Scientist: The target is a DUF2808 domain-containing protein from Cyanophyceae: MKKTLFLAFVLTATTGLFVPNSHASANENGTLPYISANNSFPPTRADIVRHTFEISNPNNSKQISQIMIQVPEVVKWSNKTKDVVVTDKSGKKVNANVSIKDQNIELNFPESIAPGSELEIDIKNIERVTQGNGPVYRLFAKFDPNSTPMSIGIARFRLY

The starting minibinder is: SQKQKELREIAKTILKALKIYAKQLPDRAKEINKVIKFVKEKGLGGVLSLEEYEKVFKELYEKILKVKFSRFQRHYLLSLIDIAEKILESEN

Predicted structure:
């Protein structure tokens, strides 16, 4: 891989610009977890990027026991659990049991995620998608480990 | 040698971003300036082997985590280190 040209485009840090993707929330005014933002870093034509997802569990929701991320087929990445990191809004690591099967990332929380909390989920070492309309992830949550996953939205990423 | 050139360019890019962020975060400038000094002296102060770059980028990663950057600033800096680590792991 030749990376000299993309490094010349990396320097946009001074503007601090990122574009949060808008997406349909199941319940902005209510009781269900939702994706509040998603971003790609660096926001350039770098060959390797991070995809980040901010998840909000509203105050009048329930404890979250699991989050599942359906990775679109166009996204090529390491498929290693070490490349999935979960943090709280203060940046502290959140304990999660991560498993990956058939393009799905499952995050099981031994200490469930309380209402009123925010999480950030980072997927590292993603090959930048250069074709198509931009990757679209589908995210799901469970309150009860034995329930059917409920959709908490989609996350679409801009191509660079 | 090509890897070393790319790794040096990444270190330079990180240094440029740190200088900008020190101006944007005056209440963290002393902490950021310590990281800047580390990059200048340990990352850019001479010709480094690949093993030396690996040590520098691992230590830089930890130093960045200790500073309270904004979420954007932190992810930008750490994503550049991800690229450096990928280069260090490659067989080319």
């Amino acid at each position: 891989m030749k990376k000299t040209l993309f490094l010349a485009f990396v320097l946009t840090a001074t503007t601090g610009l990122f574009v949060p993707n808008s997406h349909a929330s199941a319940n902005e005014n209510g009781t269900l977890p939702y994706i509040s933002a998603n971003n790609s870093f660096p926001p350039t034509r770098a060959d390797i990027v991070r995809h980040t997802f901010e998840i909000s569990n509203p105050n009048n929701s329930k404890q979250i026991s699991q989050i599942m991320i359906q990775v679109p087929e166009v996204v090529k990445w390491s498929n290693k659990t070490k490349d999935v990191v979960v943090t709280d809004k203060s940046g502290k690591k959140v304990n999660a049991n991560v498993s990956i099967k058939d393009q799905n990332i499952e995050l099981n929380f031994p200490e469930s995620i309380a209402p009123g909390s925010e999480l950030e989920i980072d997927i590292k070492n993603i090959e930048r998608v250069t074709q198509g309309n931009g990757p679209v992830y589908r995210l799901f949550a469970k309150f009860d480990p034995n329930s059917t996953p409920m959709s908490i939205g989609i996350a679409r990423f801009r191509l660079y | 040698s090509q890897k070393q050139k790319e790794l040096r360019e990444i270190a330079k890019t990180i240094l440029k971003a740190l200088k900008i962020y020190a101006k944007q975060l005056p209440d963290r400038a002393k902490e950021i300036n310590k990281v800047i000094k580390f990059v200048k002296e340990k990352g850019l102060g001479g010709v480094l082997s690949l093993e030396e770059y690996e040590k520098v980028f691992k230590e830089l990663y930890e130093k960045i985590l200790k500073v309270k950057f904004s979420r954007f600033q932190r992810h930008y800096l750490l994503s550049l280190i991800d690229i450096a680590e990928k280069i260090l792991e490659s067989e080319n």

Colleague: All structures and binding outcomes here are predictions, with no experiments behind them.

Scientist: What happens with Y61A in the binder's third helix?

Colleague: Predicted binding is essentially unchanged, so the starting design remains the current lead. The hydrogen bond from Y61 to target R50 disappears, as does binder L80's contact with target V10. Neither seems essential here.

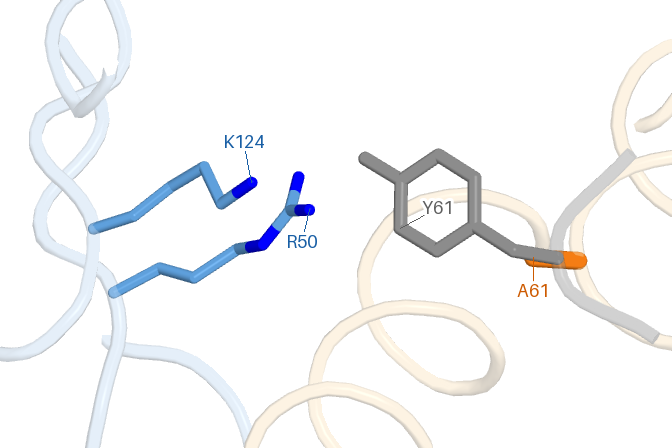
Y61A near target R50 and K124, with the old side chain gray, the new one orange and target residues blue. Throughout, dashed lines are the polar contacts of just the one model drawn; the text follows the consensus of the predictions, so the two can differ.

Scientist: And H75W, in the fourth helix?

Colleague: It ranks far worse. H75 rests against target F41, T52 and E120 and hydrogen-bonds to R50 and E120. The substitution leaves no reliable pose, but tryptophan is probably too bulky to reproduce those polar contacts.

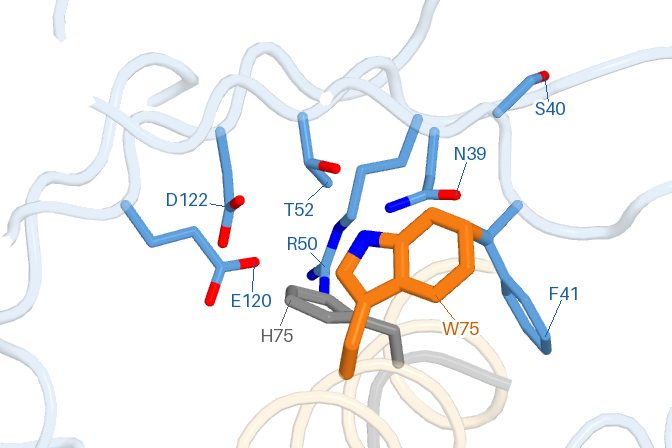
H75W among target F41, R50, T52, E120 and D122.

Scientist: How does I83L fare, further along that helix?

Colleague: The calculation disfavors it. I83 lies against target P42, and with leucine the binder's placement becomes uncertain. Both side chains are hydrophobic and equal in size, so the position of the branch may matter.

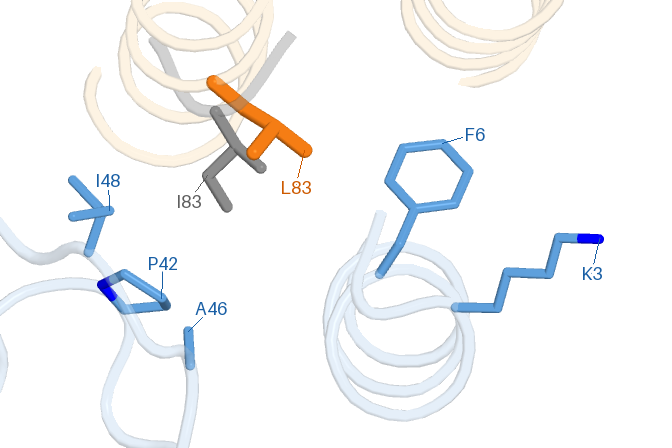
I83L near target P42, A46 and I48.

Scientist: What about L80A, also in the fourth helix?

Colleague: Predicted binding is reduced, with no dependable pose. L80 touches target V10, which alanine may be too short to reach. Yet Y61A loses that contact at no apparent cost, so leucine may also support the binder's own fold.

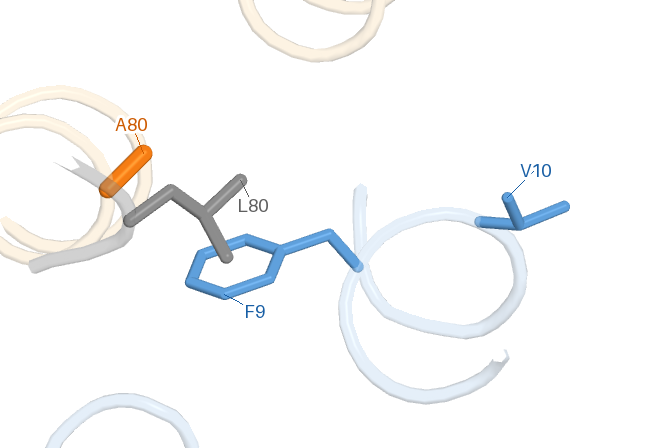
L80A beside target F9 and V10.

Scientist: Suppose Y21A in the first helix is combined with R74N.

Colleague: That design is far inferior by the score and has no trustworthy pose. Y21 has no stable target contact, whereas R74 forms a salt bridge with target E120 that neutral asparagine cannot make. Losing it is a plausible cause, but the two substitutions cannot be separated.

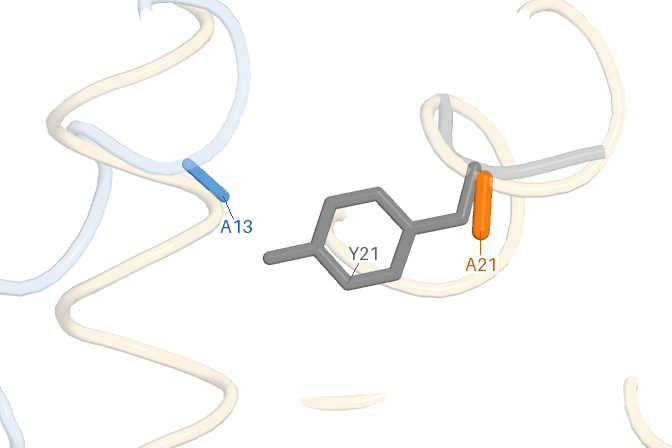
Y21A near target A13, overlaid on the earlier design's pose.

Scientist: What does K86V do in the fourth helix?

Colleague: It ranks worse. K86 lies against target I48, presumably through its long hydrocarbon stem. The design's docking is uncertain, but valine may lack the reach despite being hydrophobic.

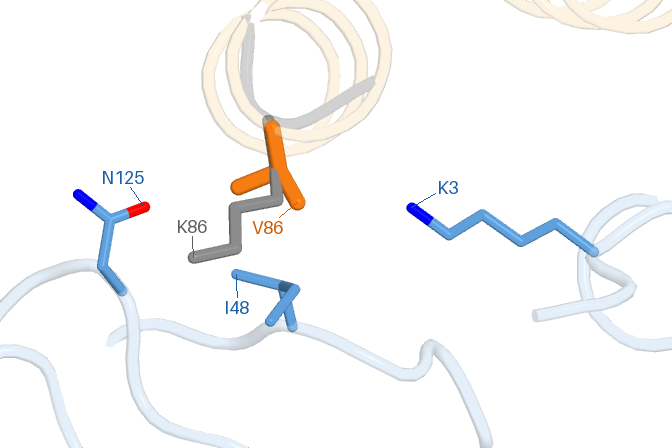
K86V overlaid on the earlier pose, with target K3, I48 and N125.

Scientist: And Y76D?

Colleague: The calculation strongly disfavors it, and no clear pose emerges. Y76 hydrogen-bonds to the backbone of target V10 and nestles against A13, P42 and P43. A short, charged aspartate is probably a poor match for that largely nonpolar surface.

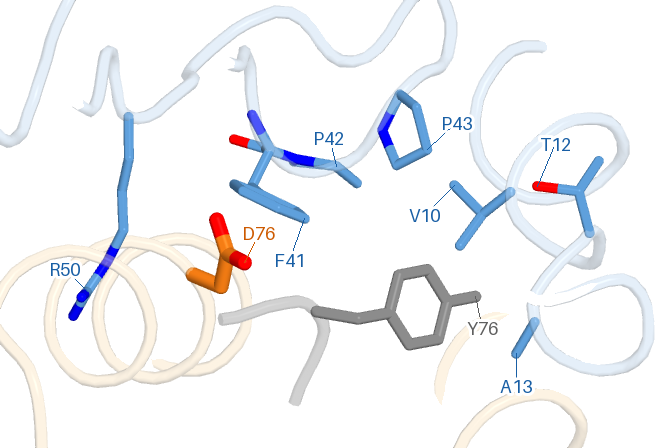
Y76D overlaid on the earlier pose, near target V10, A13, P42 and P43.

Scientist: How about K86Y?

Colleague: Predicted binding is improved, and this becomes the current lead. Tyrosine keeps the contact with target I48, plausibly offering a broader surface than lysine and more reach than valine. Elsewhere, binder I10 trades target L7 for F6, and binder H75 gains packing against target R50, so the benefit may not be purely local.

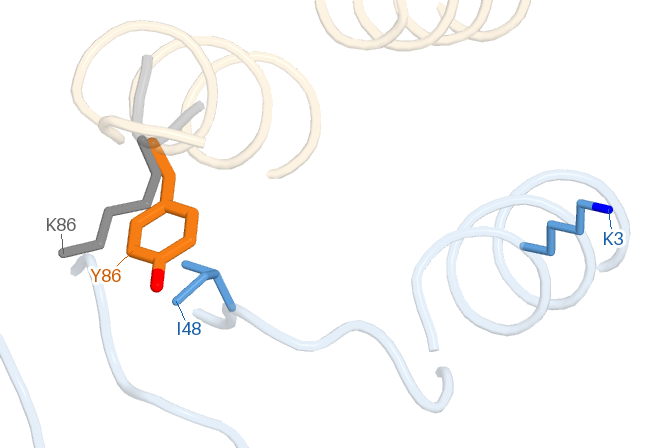
K86Y beside target K3 and I48.

Scientist: On that lead, what comes of E6S in the first helix together with D82P?

Colleague: The pair ranks far worse, with no reliable placement. E6 touches target F6, and D82 forms a salt bridge with target R50. Proline removes that charge and tends to disrupt helices, making it the likelier cause, though neither substitution is examined alone.

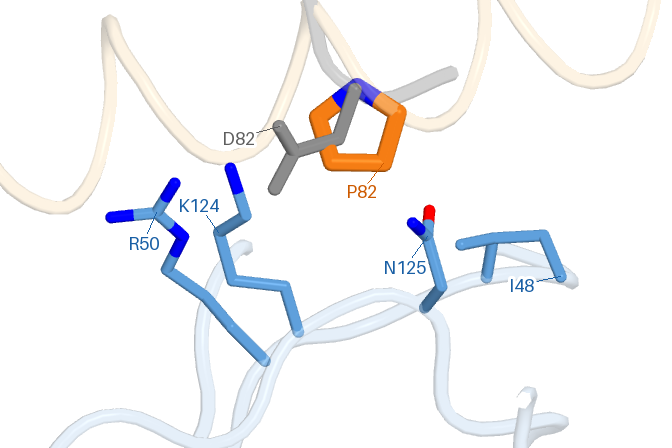
D82P overlaid on the earlier pose, near target I48, R50 and K124.

Scientist: What happens with H75Q?

Colleague: It is favored by the calculation and joins K86Y in the current lead. Glutamine packs less extensively than histidine here, but still touches target F41, keeps the hydrogen bonds to R50 and E120, and adds one to D122. Its flexible amide both donates and accepts hydrogen bonds, which may suit this charged cluster better than either ring.

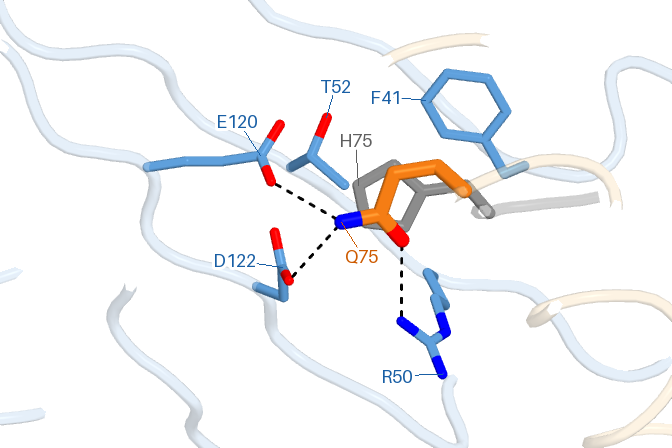
H75Q among target F41, R50, T52, E120 and D122.

Scientist: And F72H, near the start of that helix?

Colleague: The design ranks about level, so the current lead stays. In that lead, F72's only steady partner is target F41, and histidine preserves the contact, suggesting that a smaller, more polar ring can serve. Binder I83 also picks up target I48, without a clear benefit.

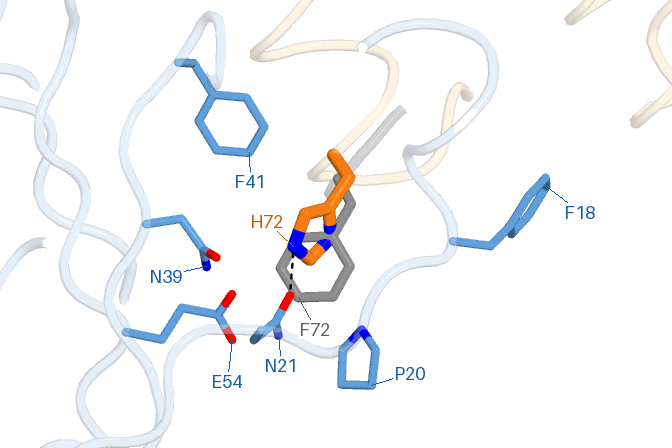
F72H near target F18, N39 and F41.

Scientist: What about Q24R in the first helix along with F72W?

Colleague: This design is superior by the score, and both substitutions enter the current lead. Q24 only grazes target L17, and R24 likewise just brushes T15 and G16. W72 keeps target F41 and adds A13, T14 and P43, so its larger ring may be bridging neighboring surfaces. However, the binder also shifts its pose, and neither substitution can take sole credit.

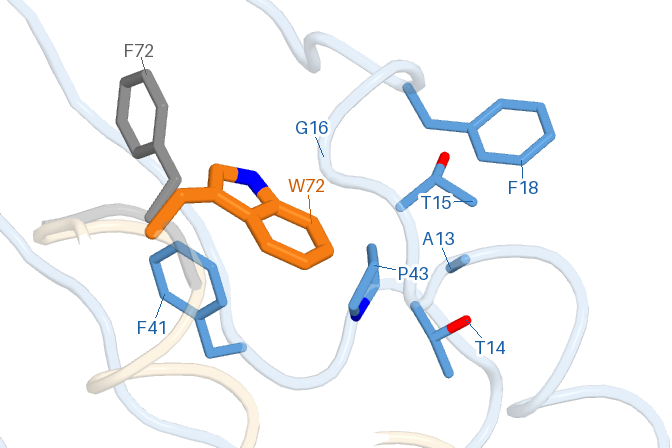
F72W among target A13, T14, F41 and P43.

Scientist: Does I10L in the first helix make a difference?

Colleague: Predicted binding is about unchanged, and the lead keeps isoleucine. Neither side chain holds a persistent target contact in this pose, which probably explains the tolerance.

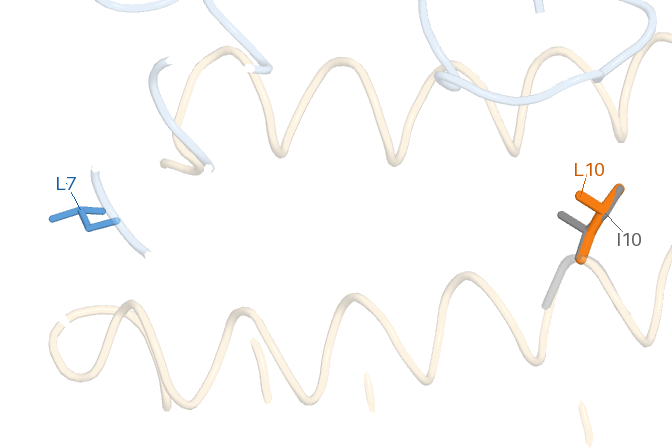
I10L with target L7.

Scientist: How does Y76E fare?

Colleague: It is inferior by the score. Y76 now sits against target V10, P42 and P43, whereas glutamate only skims T12 and F41. Binder W72 loses target P43 and gains N39, binder S79 gains target P42, and binder L78 loses target R50. As with aspartate, an acid seems unable to replace the ring on this nonpolar patch.

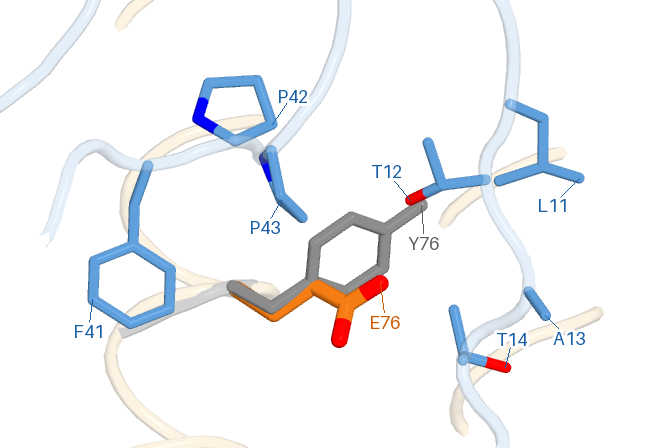
Y76E near target T12, F41, P42 and P43.

Scientist: And L78E, in the same helix?

Colleague: It ranks about the same and is not carried forward. Leucine lies against target R50, and glutamate keeps that contact while adding a salt bridge. The cost of stripping water from the charges may offset the attraction, especially as binder D82 already pairs with that arginine.

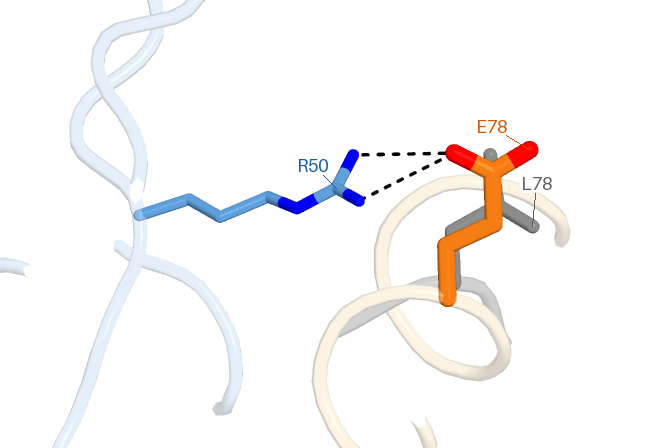
L78E beside target R50.

Scientist: What if W72M and Y76L are made together?

Colleague: Predicted binding is reduced. M72 keeps target F41 but exchanges A13, T14 and P43 for F18 and N39. L76 holds target P42 but gives up V10 and P43. Binder Y61 regains its hydrogen bond to target R50, without making up the difference. Hydrophobicity alone seems insufficient to replace the rings, although the cost of each substitution is unknown.

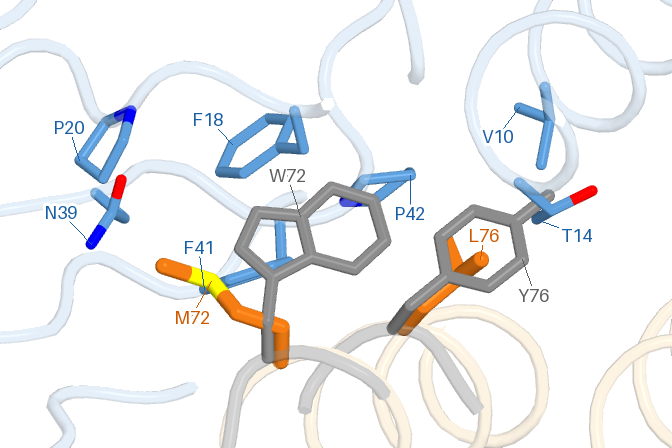
W72M and Y76L near target V10, T14, F18, N39, F41 and P42.

Scientist: What does L78P do?

Colleague: It is heavily disfavored by the calculation. L78 contacts target R50, and with proline there is no convincing pose. Since glutamate is tolerated here, the likely problem is the backbone: proline lacks the amide hydrogen needed within the helix that carries most of the interface.

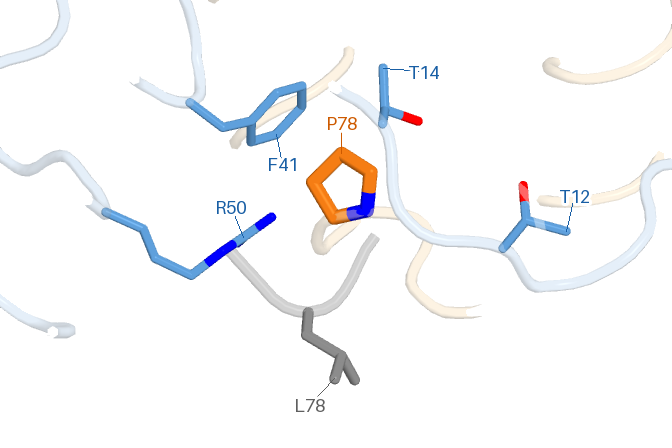
L78P near target F41 and R50.

Scientist: Which design is best overall?

Colleague: The one carrying Q24R, F72W, H75Q and K86Y, which ranks far better than the start and has a confidently predicted interface: SQKQKELREIAKTILKALKIYAKRLPDRAKEINKVIKFVKEKGLGGVLSLEEYEKVFKELYEKILKVKFSRWQRQYLLSLIDIAEYILESEN

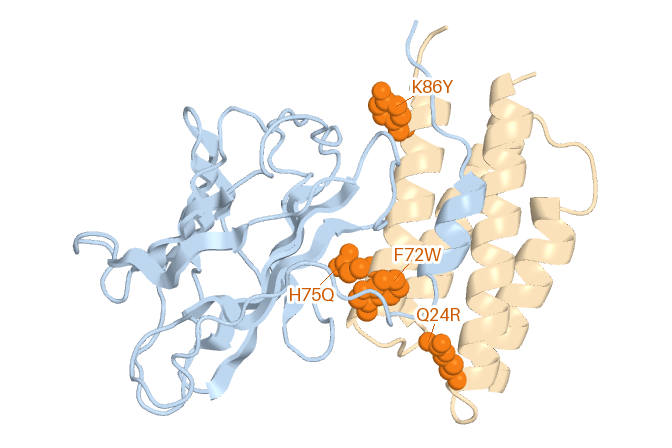
The final complex, with the target pale blue, the binder pale orange and the substituted side chains as orange spheres.

Scientist: So what does this target want from a binder?

Colleague: The predictions favor an unbroken fourth helix that presents both polar and nonpolar side chains. On the polar side, binder Q75 hydrogen-bonds to target R50, E120 and D122. Around it, binder R71 pairs with target E54 and E120, binder R74 with target E120, and binder D82 with target R50. Binder S79 fits against target F41 and R50, though neither it nor R71 is varied.

For packing, the predictions favor rings and well-fitted hydrophobic groups: binder Y76 on target V10, P42 and P43, binder I83 on target P42, and binder Y86 on target I48. Binder W72, favored together with R24, spans target A13, T14, F41 and P43, while binder Y21 adds a contact with target T14. Binder positions 10 and 61 tolerate the substitutions tried, and 78 accepts leucine or glutamate.

The calculations argue against proline within the fourth helix, tryptophan at 75, acids at 76, shorter side chains at 80 and 86, and even the modest change to leucine at 83.